# Antibody Fv mutations at the surface of a RelE/ParE family toxin

The target is a type II toxin-antitoxin system RelE/ParE family toxin from Bacillota, possibly a single domain of it: MNYKVVQTETADAQIRKIILYVAENFGREVALEKLEELERNLLDLGKYPQKCVELRYLVLKRQGYKVLVLEKNLVFYKINEEKQEAIIYAVVDHRPDYLNIIRGL

The starting binder is an antibody Fv with a heavy chain (HC) and a light chain (LC): VH: EVQLQQSGVELVRAGSSVKMSCKASGYTFTSYDMNWVKQRPGQGLEWIGYNDIYNDDTAYNEKFKGKTTLTVDKSSSTAYMQLRSLTSEDSAVYFCARDLNILTARTFEYWGQGTTLTVSS VL: DIQMTQIPSSLSASLGDRVSISCRASQDIDYKLNWYQQKPDGTIKLLIYFGFLLQSGVPSRFSGSGSGTDYSLTISNLEQEDIATYFCQQAGRNTSTFGGGTKLEIK

The two are predicted to dock like this:
């Protein structure tokens, strides 16, 4: 049973920024590898939608956010059980200020 | 290997309808939208719309609402496009197309071979 | 409602030449710009996406550049196989618009 993975416009823009940054700093081949890595992890999230760590920030947890921790990125998502969808709201680098990014969601 | 196989050439009279097909293979059909593109002779490409196959939903370019109906058959992994009230302006090659991956929306790596439609008076 | 203006509509060049095709969007499209090649037999191939990312299997003599509203496809060291029509595309999730195309001939 696979949940469909969908992205918000915000998440799409954030992914594009990551790919452009990788291409500019590490080359186009590395950027293509990163794009494939992100797709694999998001499709895998569709197979295992509860594959997340406990979110420490109570206000975000109460809003239904879950987080998938990747090597260099955090993926913030919600589950729509009625549609069997995993909705990707944000994809960000690991950094101390990610709460400010999430608040803009 | 992802493949999109389209139905053959159509020669039809003005005022009638036509339904063409696009059979998909090599991937999970419901995981990706199926897109359709029109190309008139000597003209550019026009995006017609897509099926969100997982959600049984469709979206159309405004120009093609009322002219086209996009449907799918999940059991045969086949997408269909019906054109109605045909005129000479509908004479074109019609392509089905799938995205490269879920992160590159409307970036068409996989194309059908095209179905040529000729509308005669 | 994004309009795509592609220039030139046709282009004639010699083997080994370097040519550029430009594409302008009516508003900022933030690298949501693709380039396609359509061979004379009608087959269509993705060349470049995200404005400059070269698709797998596409020769490195193809390159994309630009940002905002203005994008370009450059083909260096033209080869006979590059005879084709080239299209740019604005690739929004819910809407997509193609440029008018550029027919490339080699002479």
């Amino acid at each position: 049973m696979n949940y469909k993975v969908v992205q918000t416009e915000t998440a799409d823009a954030q992914i594009r920024k990551i790919i452009l940054y990788v291409a500019e700093n590490f080359g186009r081949e590395v950027a293509l590898e990163k794009l494939e890595e992100l797709e694999r992890n998001l499709l895998d999230l569709g197979k295992y939608p509860q594959k997340c760590v406990e979110l420490r920030y109570l206000v975000l947890k109460r809003q239904g956010y879950k987080v998938l921790v990747l090597e260099k990125n955090l993926v913030f998502y919600k589950i729509n059980e009625e549609k069997q969808e995993a909705i990707i709201y944000a994809v960000v680098d690991h950094r101390p200020d990610y709460l400010n990014i999430i608040r803009g969601l | 290997e992802v493949q999109l196989q389209q139905s053959g050439v159509e020669l039809v009279r003005a005022g009638s309808s036509v339904k063409m097909s696009c059979k998909a293979s090599g991937y999970t059909f419901t995981s990706y939208d199926m897109n359709w593109v029109k190309q008139r002779p000597g003209q550019g490409l026009e995006w017609i719309g897509y099926n969100d196959i997982y959600n049984d939903d469709t979206a159309y370019n405004e120009k093609f609402k009322g002219k086209t109906t996009l449907t799918v058959d999940k059991s045969s992994s086949t997408a269909y496009m019906q054109l109605r009230s045909l005129t000479s302006e509908d004479s074109a090659v019609y392509f089905c197309a799938r995205d490269l991956n879920i992160l590159t929306a409307r970036t068409f790596e996989y194309w059908g071979q095209g179905t040529t439609l000729t509308v005669s008076s | 409602d994004i309009q795509m203006t592609q220039i030139p509509s046709s282009l004639s060049a010699s083997l080994g030449d370097r040519v550029s095709i430009s594409c302008r969007a009516s508003q900022d499209i933030d690298y949501k710009l693709n380039w396609y090649q359509q061979k004379p037999d009608g087959t269509i191939k993705l060349l470049i996406y995200f404005g400059f990312l070269l698709q797998s299997g596409v020769p490195s003599r193809f390159s994309g550049s630009g940002s905002g509203t203005d994008y370009s496809l450059t083909i260096s060291n033209l080869e006979q196989e590059d005879i084709a029509t080239y299209f740019c595309q604005q690739a929004g999730r819910n809407t997509s618009t193609f440029g008018g195309g550029t027919k490339l001939e080699i002479k």

The site spans a helical face of the target, running from E9 to L43, and neighbouring strand and loop segments around K4 and E85. Numbering is sequential along each chain and follows no antibody scheme. Binder residues carry HC or LC, and unlabelled residues belong to the target.

All structures and binding effects here come from computer models, and none is measured. Each step mutates the current lead, which is initially the starting binder.

## LC CDR2 and the helical face

Step 1 combines LC L53E and LC L54A. LC L53 rests against R28 and L32, while LC L54 only grazes L32. With these mutations, predicted affinity falls sharply. No reliable bound structure emerges. Glutamate could pair with R28, but placing its charge against nonpolar L32 may cost more, and the alanine may contribute too.

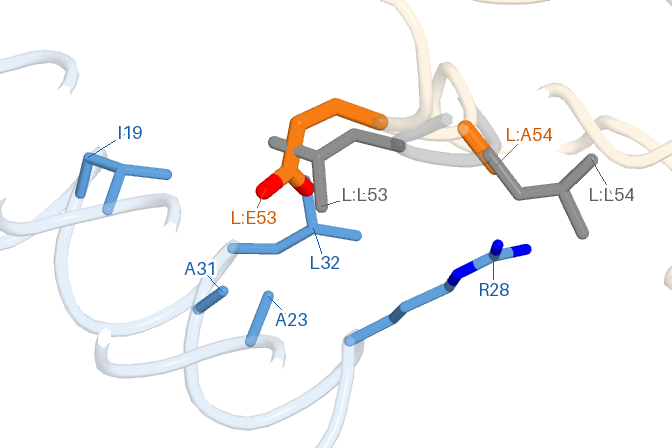
LC L53E and LC L54A near target R28, A31 and L32, with old side chains gray, new ones orange and target residues blue. These views use one predicted model apiece and draw its polar contacts as dashes; a bond that most other predictions lack is treated as absent in the text.

Step 2 makes HC D33T, LC Y31R and LC L53V. The original residues form a salt bridge with K4, lie against L20, and contact R28 and L32, respectively. Where all three are changed, modelled affinity drops steeply. The binder cannot be placed with confidence. A lost charge pair, a new charge beside a leucine and a shorter nonpolar side chain are all plausible causes.

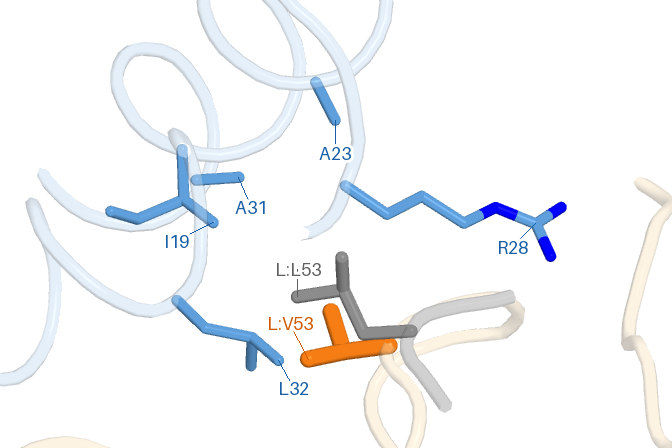
LC L53V near target I19, R28 and L32.

Step 3 pairs HC Y32F with LC F52P. HC Y32 brushes E39 and L43, whereas LC F52 covers L20, A23 and R28 and makes a backbone hydrogen bond to R28. Following these mutations, the target is predicted to be bound far worse than by the current lead. The binding mode is unresolved. Proline removes a broad ring and constrains the backbone, making it the likelier cause, although it is not tested alone.

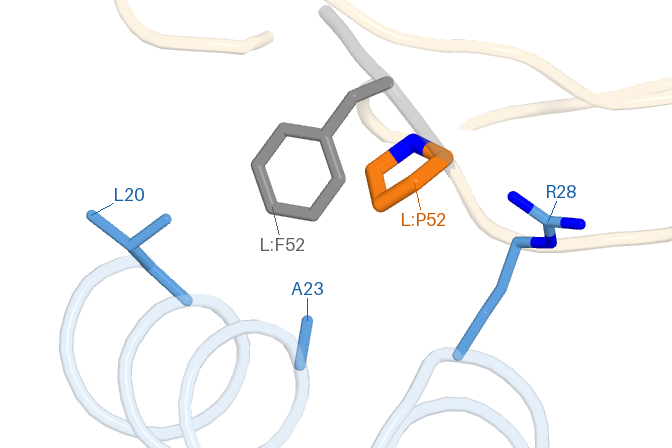
LC F52P with target L20, A23 and R28.

## HC CDR3 beside E39

Step 4 introduces HC I102V and LC D30N. HC I102 sits against V5, E39 and L43, with a backbone hydrogen bond to E39. LC D30 holds R16 through a salt bridge and a backbone hydrogen bond. One would expect this variant to bind much more weakly than the current lead. It yields no trustworthy complex. Both mutations look conservative, but one trims nonpolar surface and the other removes a complementary charge.

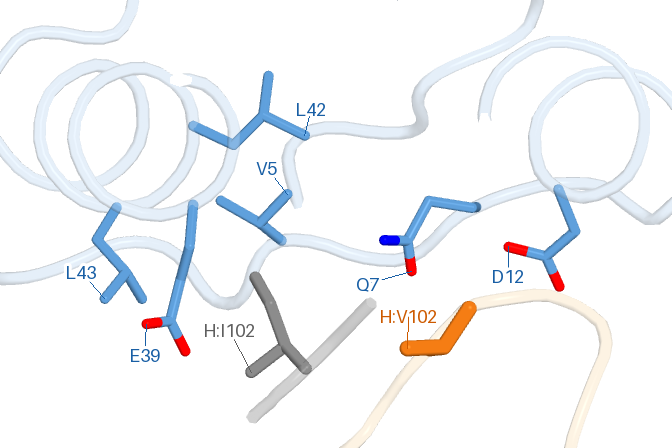
HC I102V among target V5, E39, L42 and L43.

Step 5 makes HC I102Y alone, replacing the same isoleucine between V5, E39 and L43. The predicted result is a large decline from the current lead. Again no dependable structure forms. The space probably suits a compact aliphatic side chain better than a bulky ring with a hydroxyl.

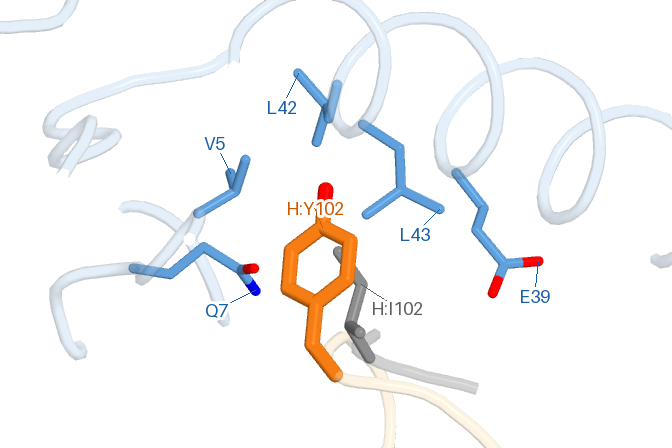
HC I102Y among target V5, Q7, E39 and L43.

## LC CDR1 and R16

Step 6 is LC K32Q. The lysine lies against R16, bringing two positive charges together. What this mutation does to modelled binding is strengthen it, and the variant becomes the current lead. Glutamine still touches R16, so the gain likely comes from relieving repulsion while keeping the contact.

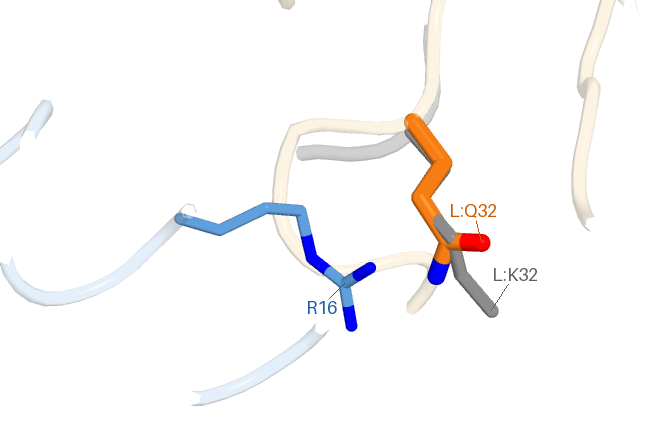
LC K32Q beside target R16.

Step 7 combines HC N55L, HC L103I and LC Q32L. HC N55 hydrogen-bonds to E85, HC L103 contacts L35, L38 and E39, and LC Q32 touches R16. With these mutations, computed affinity falls. HC L55 now leans on K4 and E85, HC I103 additionally reaches L42, and LC L32 stays against R16. More contact is evidently not enough, perhaps because two polar side chains become nonpolar beside charged partners and the E85 hydrogen bond disappears.

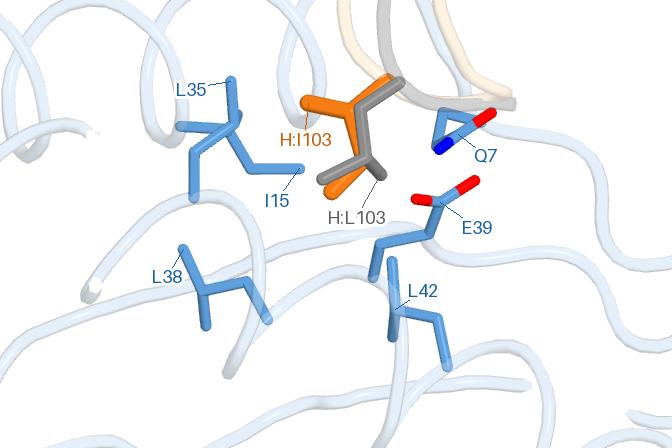
HC L103I among target L35, L38, E39 and L42.

## LC CDR3 and HC CDR2

Step 8 is LC R93L. The arginine forms a salt bridge with D12 and hydrogen-bonds to Q7, including its backbone. Where this mutation is made, predicted affinity plunges. No credible complex is obtained. Leucine cannot replace these polar bonds, which may matter in this particular lead.

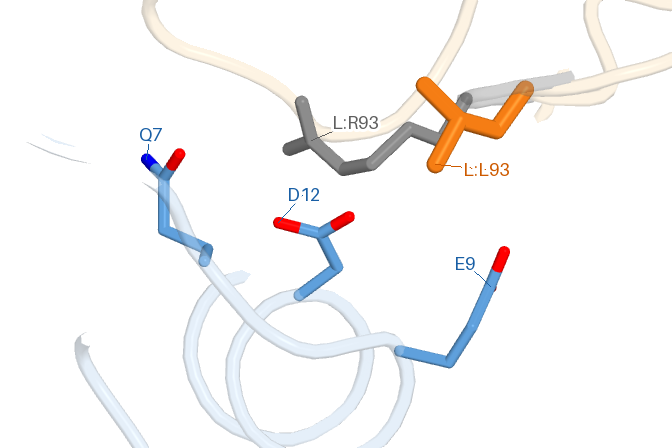
LC R93L near target Q7, E9 and D12.

Step 9 makes HC Y54L, LC D30R and LC Y31F. HC Y54 lies against K4 and Q84 and hydrogen-bonds to the backbone of N2 and Q84. LC D30 pairs with R16, and LC Y31 touches L20. Following these mutations, the target is expected to be bound far worse than by the current lead. The binder's position is left uncertain. Reversing the charge opposite R16 and losing the tyrosine's hydrogen bonds could each contribute.

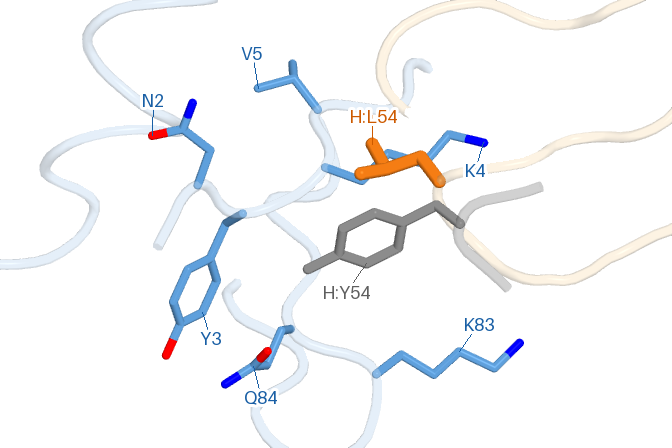
HC Y54L near target N2, K4 and Q84.

Step 10 pairs HC Y54H with LC R93L, replacing the tyrosine at N2, K4 and Q84 and the arginine at Q7 and D12. One would expect this variant to bind more tightly, and it becomes the current lead. HC H54 keeps the K4 contact and hydrogen-bonds to the backbone of K83 and Q84. LC L93 settles against Q7, E9 and D12, and HC L103 gains a backbone hydrogen bond to Q7.

The only difference from step 8 is the histidine, whose smaller polar ring may seat the binder in a way that accommodates the leucine. HC Y54H is never tested alone, so the leucine's own contribution is unknown.

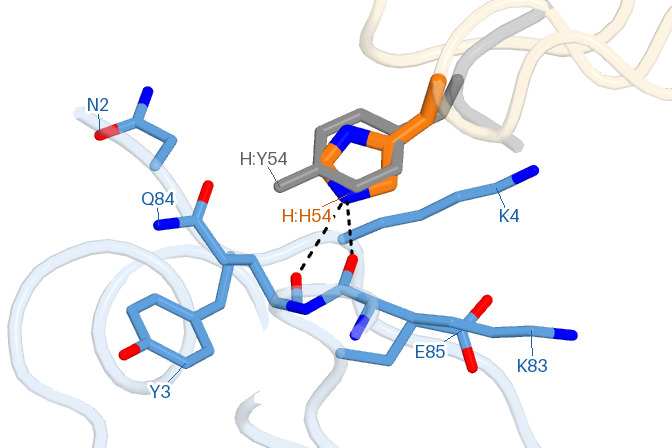
HC Y54H with target K4, K83 and Q84.

## K4 and other contacts across the site

Step 11 combines HC D33S, LC F50K and LC F52N. HC D33 pairs with K4, LC F50 covers R16 and I19, and LC F52 covers L20, A23 and R28. The prediction is a steep decline from the current lead. No reliable arrangement is found. The variant gives up a salt bridge and two aromatic rings and puts a positive charge near R16, so no single cause can be assigned.

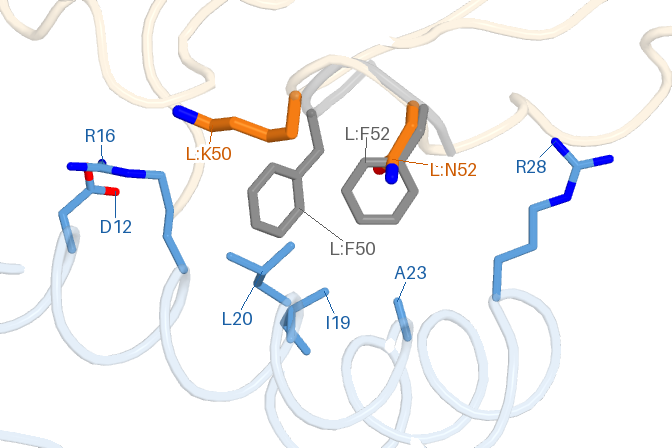
LC F50K and LC F52N near target R16, I19, L20 and R28.

Step 12 makes HC Y32F, HC D33V and HC N55K. HC Y32 grazes E39, HC D33 pairs with K4, and HC N55 hydrogen-bonds to E85. What these mutations do to predicted binding is weaken it greatly. The binder shifts, bringing HC F32 against E9. Neither HC V33 nor HC K55 keeps a steady contact, and HC H54 loses its bonds to K83 and Q84. The polar links to K4 and E85 probably help hold the binder in register.

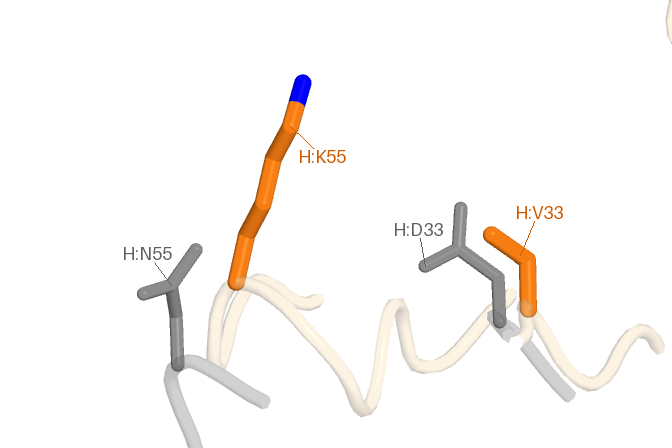
HC N55K and HC D33V, with no target residue close enough to be drawn.

## Around E39, R16 and R28

Step 13 is HC N101S, at an asparagine resting against E39. With this mutation, modelled affinity stays about where it was, and the current lead is retained. Serine adds a hydrogen bond to E39, but HC L103 loses its backbone bond to Q7, and the two effects may cancel.

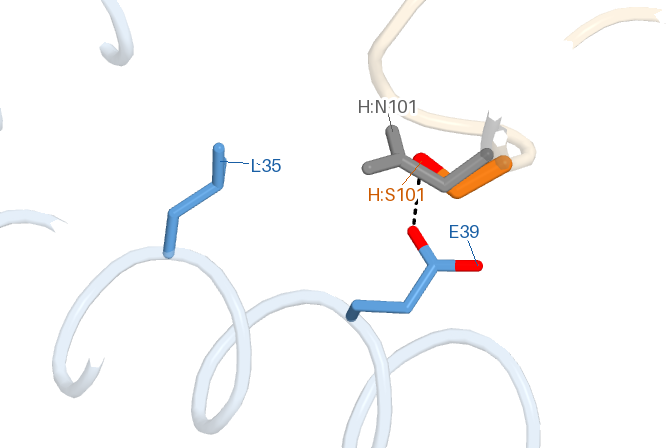
HC N101S beside target L35 and E39.

Step 14 is LC D30V, replacing the aspartate that holds R16 by a salt bridge and a backbone hydrogen bond. Where this mutation is made, predicted affinity declines. Valine makes only glancing contact with R16, and a new backbone bond from LC Y31 to R16 apparently does not compensate. This single mutation supports a role for the negative charge, consistent with steps 4 and 9.

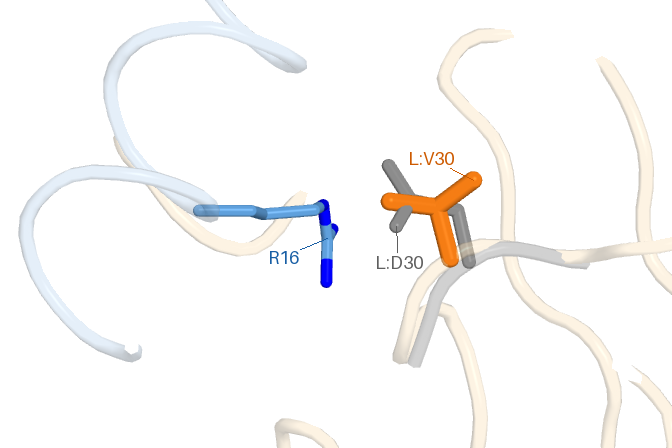
LC D30V beside target R16.

Step 15 pairs HC L103Q with LC F52L. HC L103 contacts L35, L38, E39 and L42 and makes a backbone bond to Q7, while LC F52 spans L20, A23 and R28. Following these mutations, the target is predicted to be bound far worse than by the current lead. No convincing complex results. An amide among leucines is probably unfavorable, and the smaller LC side chain may add to the loss.

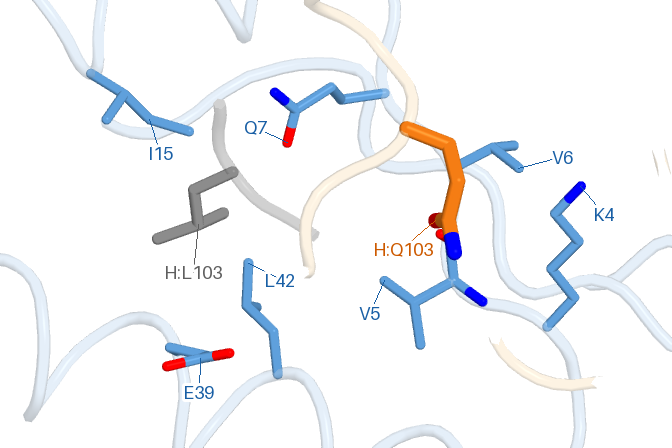
HC L103Q near target Q7, I15, E39 and L42.

Step 16 combines HC I53P, HC N101S and LC L54F. HC I53 has no steady target contact, HC N101 touches E39, and LC L54 grazes L32. One would expect this variant to bind more tightly, and it becomes the current lead. LC F54 lies against R28 and makes a backbone hydrogen bond to it, HC S101 and HC Y32 both hydrogen-bond to E39, and HC D57 pairs with K83, though it also nears the like-charged E85. A few contacts are lost, including the bond from HC L103 to Q7.

Because HC N101S alone is about neutral, the gain may come from the new ring at R28 or from loop shaping by HC P53, which remains off the target. Neither is isolated.

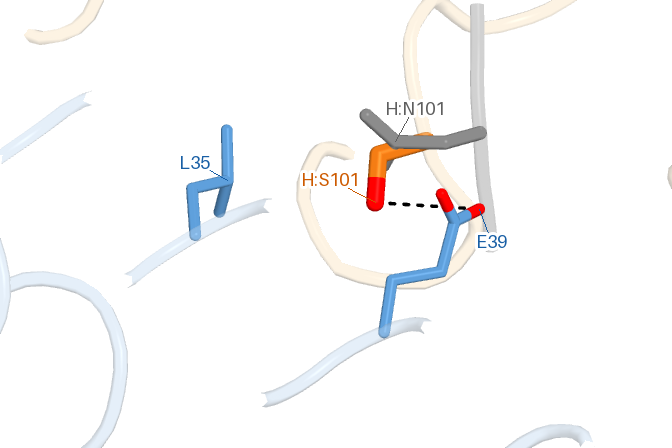
HC N101S with target L35 and E39.

## The interface as a whole

The best design overall comes from step 16 and carries HC I53P, HC Y54H, HC N101S, LC K32Q, LC L54F and LC R93L. Its interface is modelled with confidence, and it is predicted to bind far better than the starting binder.

Its sequence is: VH: EVQLQQSGVELVRAGSSVKMSCKASGYTFTSYDMNWVKQRPGQGLEWIGYNDPHNDDTAYNEKFKGKTTLTVDKSSSTAYMQLRSLTSEDSAVYFCARDLSILTARTFEYWGQGTTLTVSS VL: DIQMTQIPSSLSASLGDRVSISCRASQDIDYQLNWYQQKPDGTIKLLIYFGFLFQSGVPSRFSGSGSGTDYSLTISNLEQEDIATYFCQQAGLNTSTFGGGTKLEIK

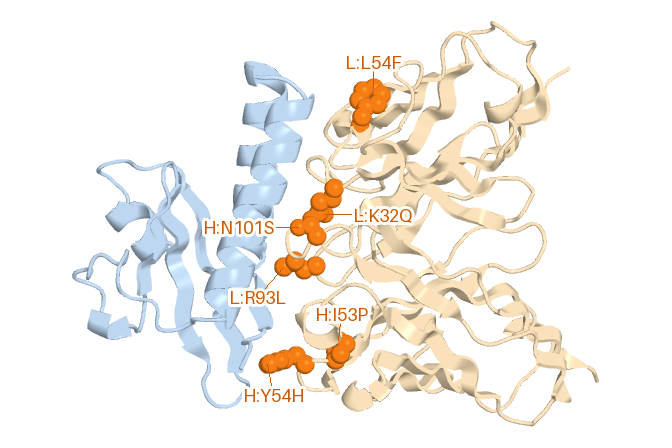
The whole final complex, with the target pale blue, the binder pale orange and side chains that differ from the start shown as orange spheres.

The predictions favor nonpolar coverage of the target's helices. HC I102 and HC L103 supply aliphatic side chains for V5, I15, L35, L38 and L43. Aromatic LC Y31, LC Y49, LC F50, LC F52 and LC F54, together with LC L53, cover the stretch from R16 to L35. Most of these preferences are inferred from contacts or combined mutations.

Around this core, the models favor matched polar partners. R16 is best served by acidic LC D30 and neutral, polar LC Q32. K4 pairs with acidic HC D33 and HC D52, while HC H54, HC N55 and HC S101 offer hydrogen bonds to the K83–Q84 backbone, E85 and E39, respectively.

The predictions argue against positive charge beside R16, a bulky ring in place of HC I102, polar replacements on the nonpolar face and removal of the K4 salt bridge. Leucine at LC 93 is supported only in company with HC H54.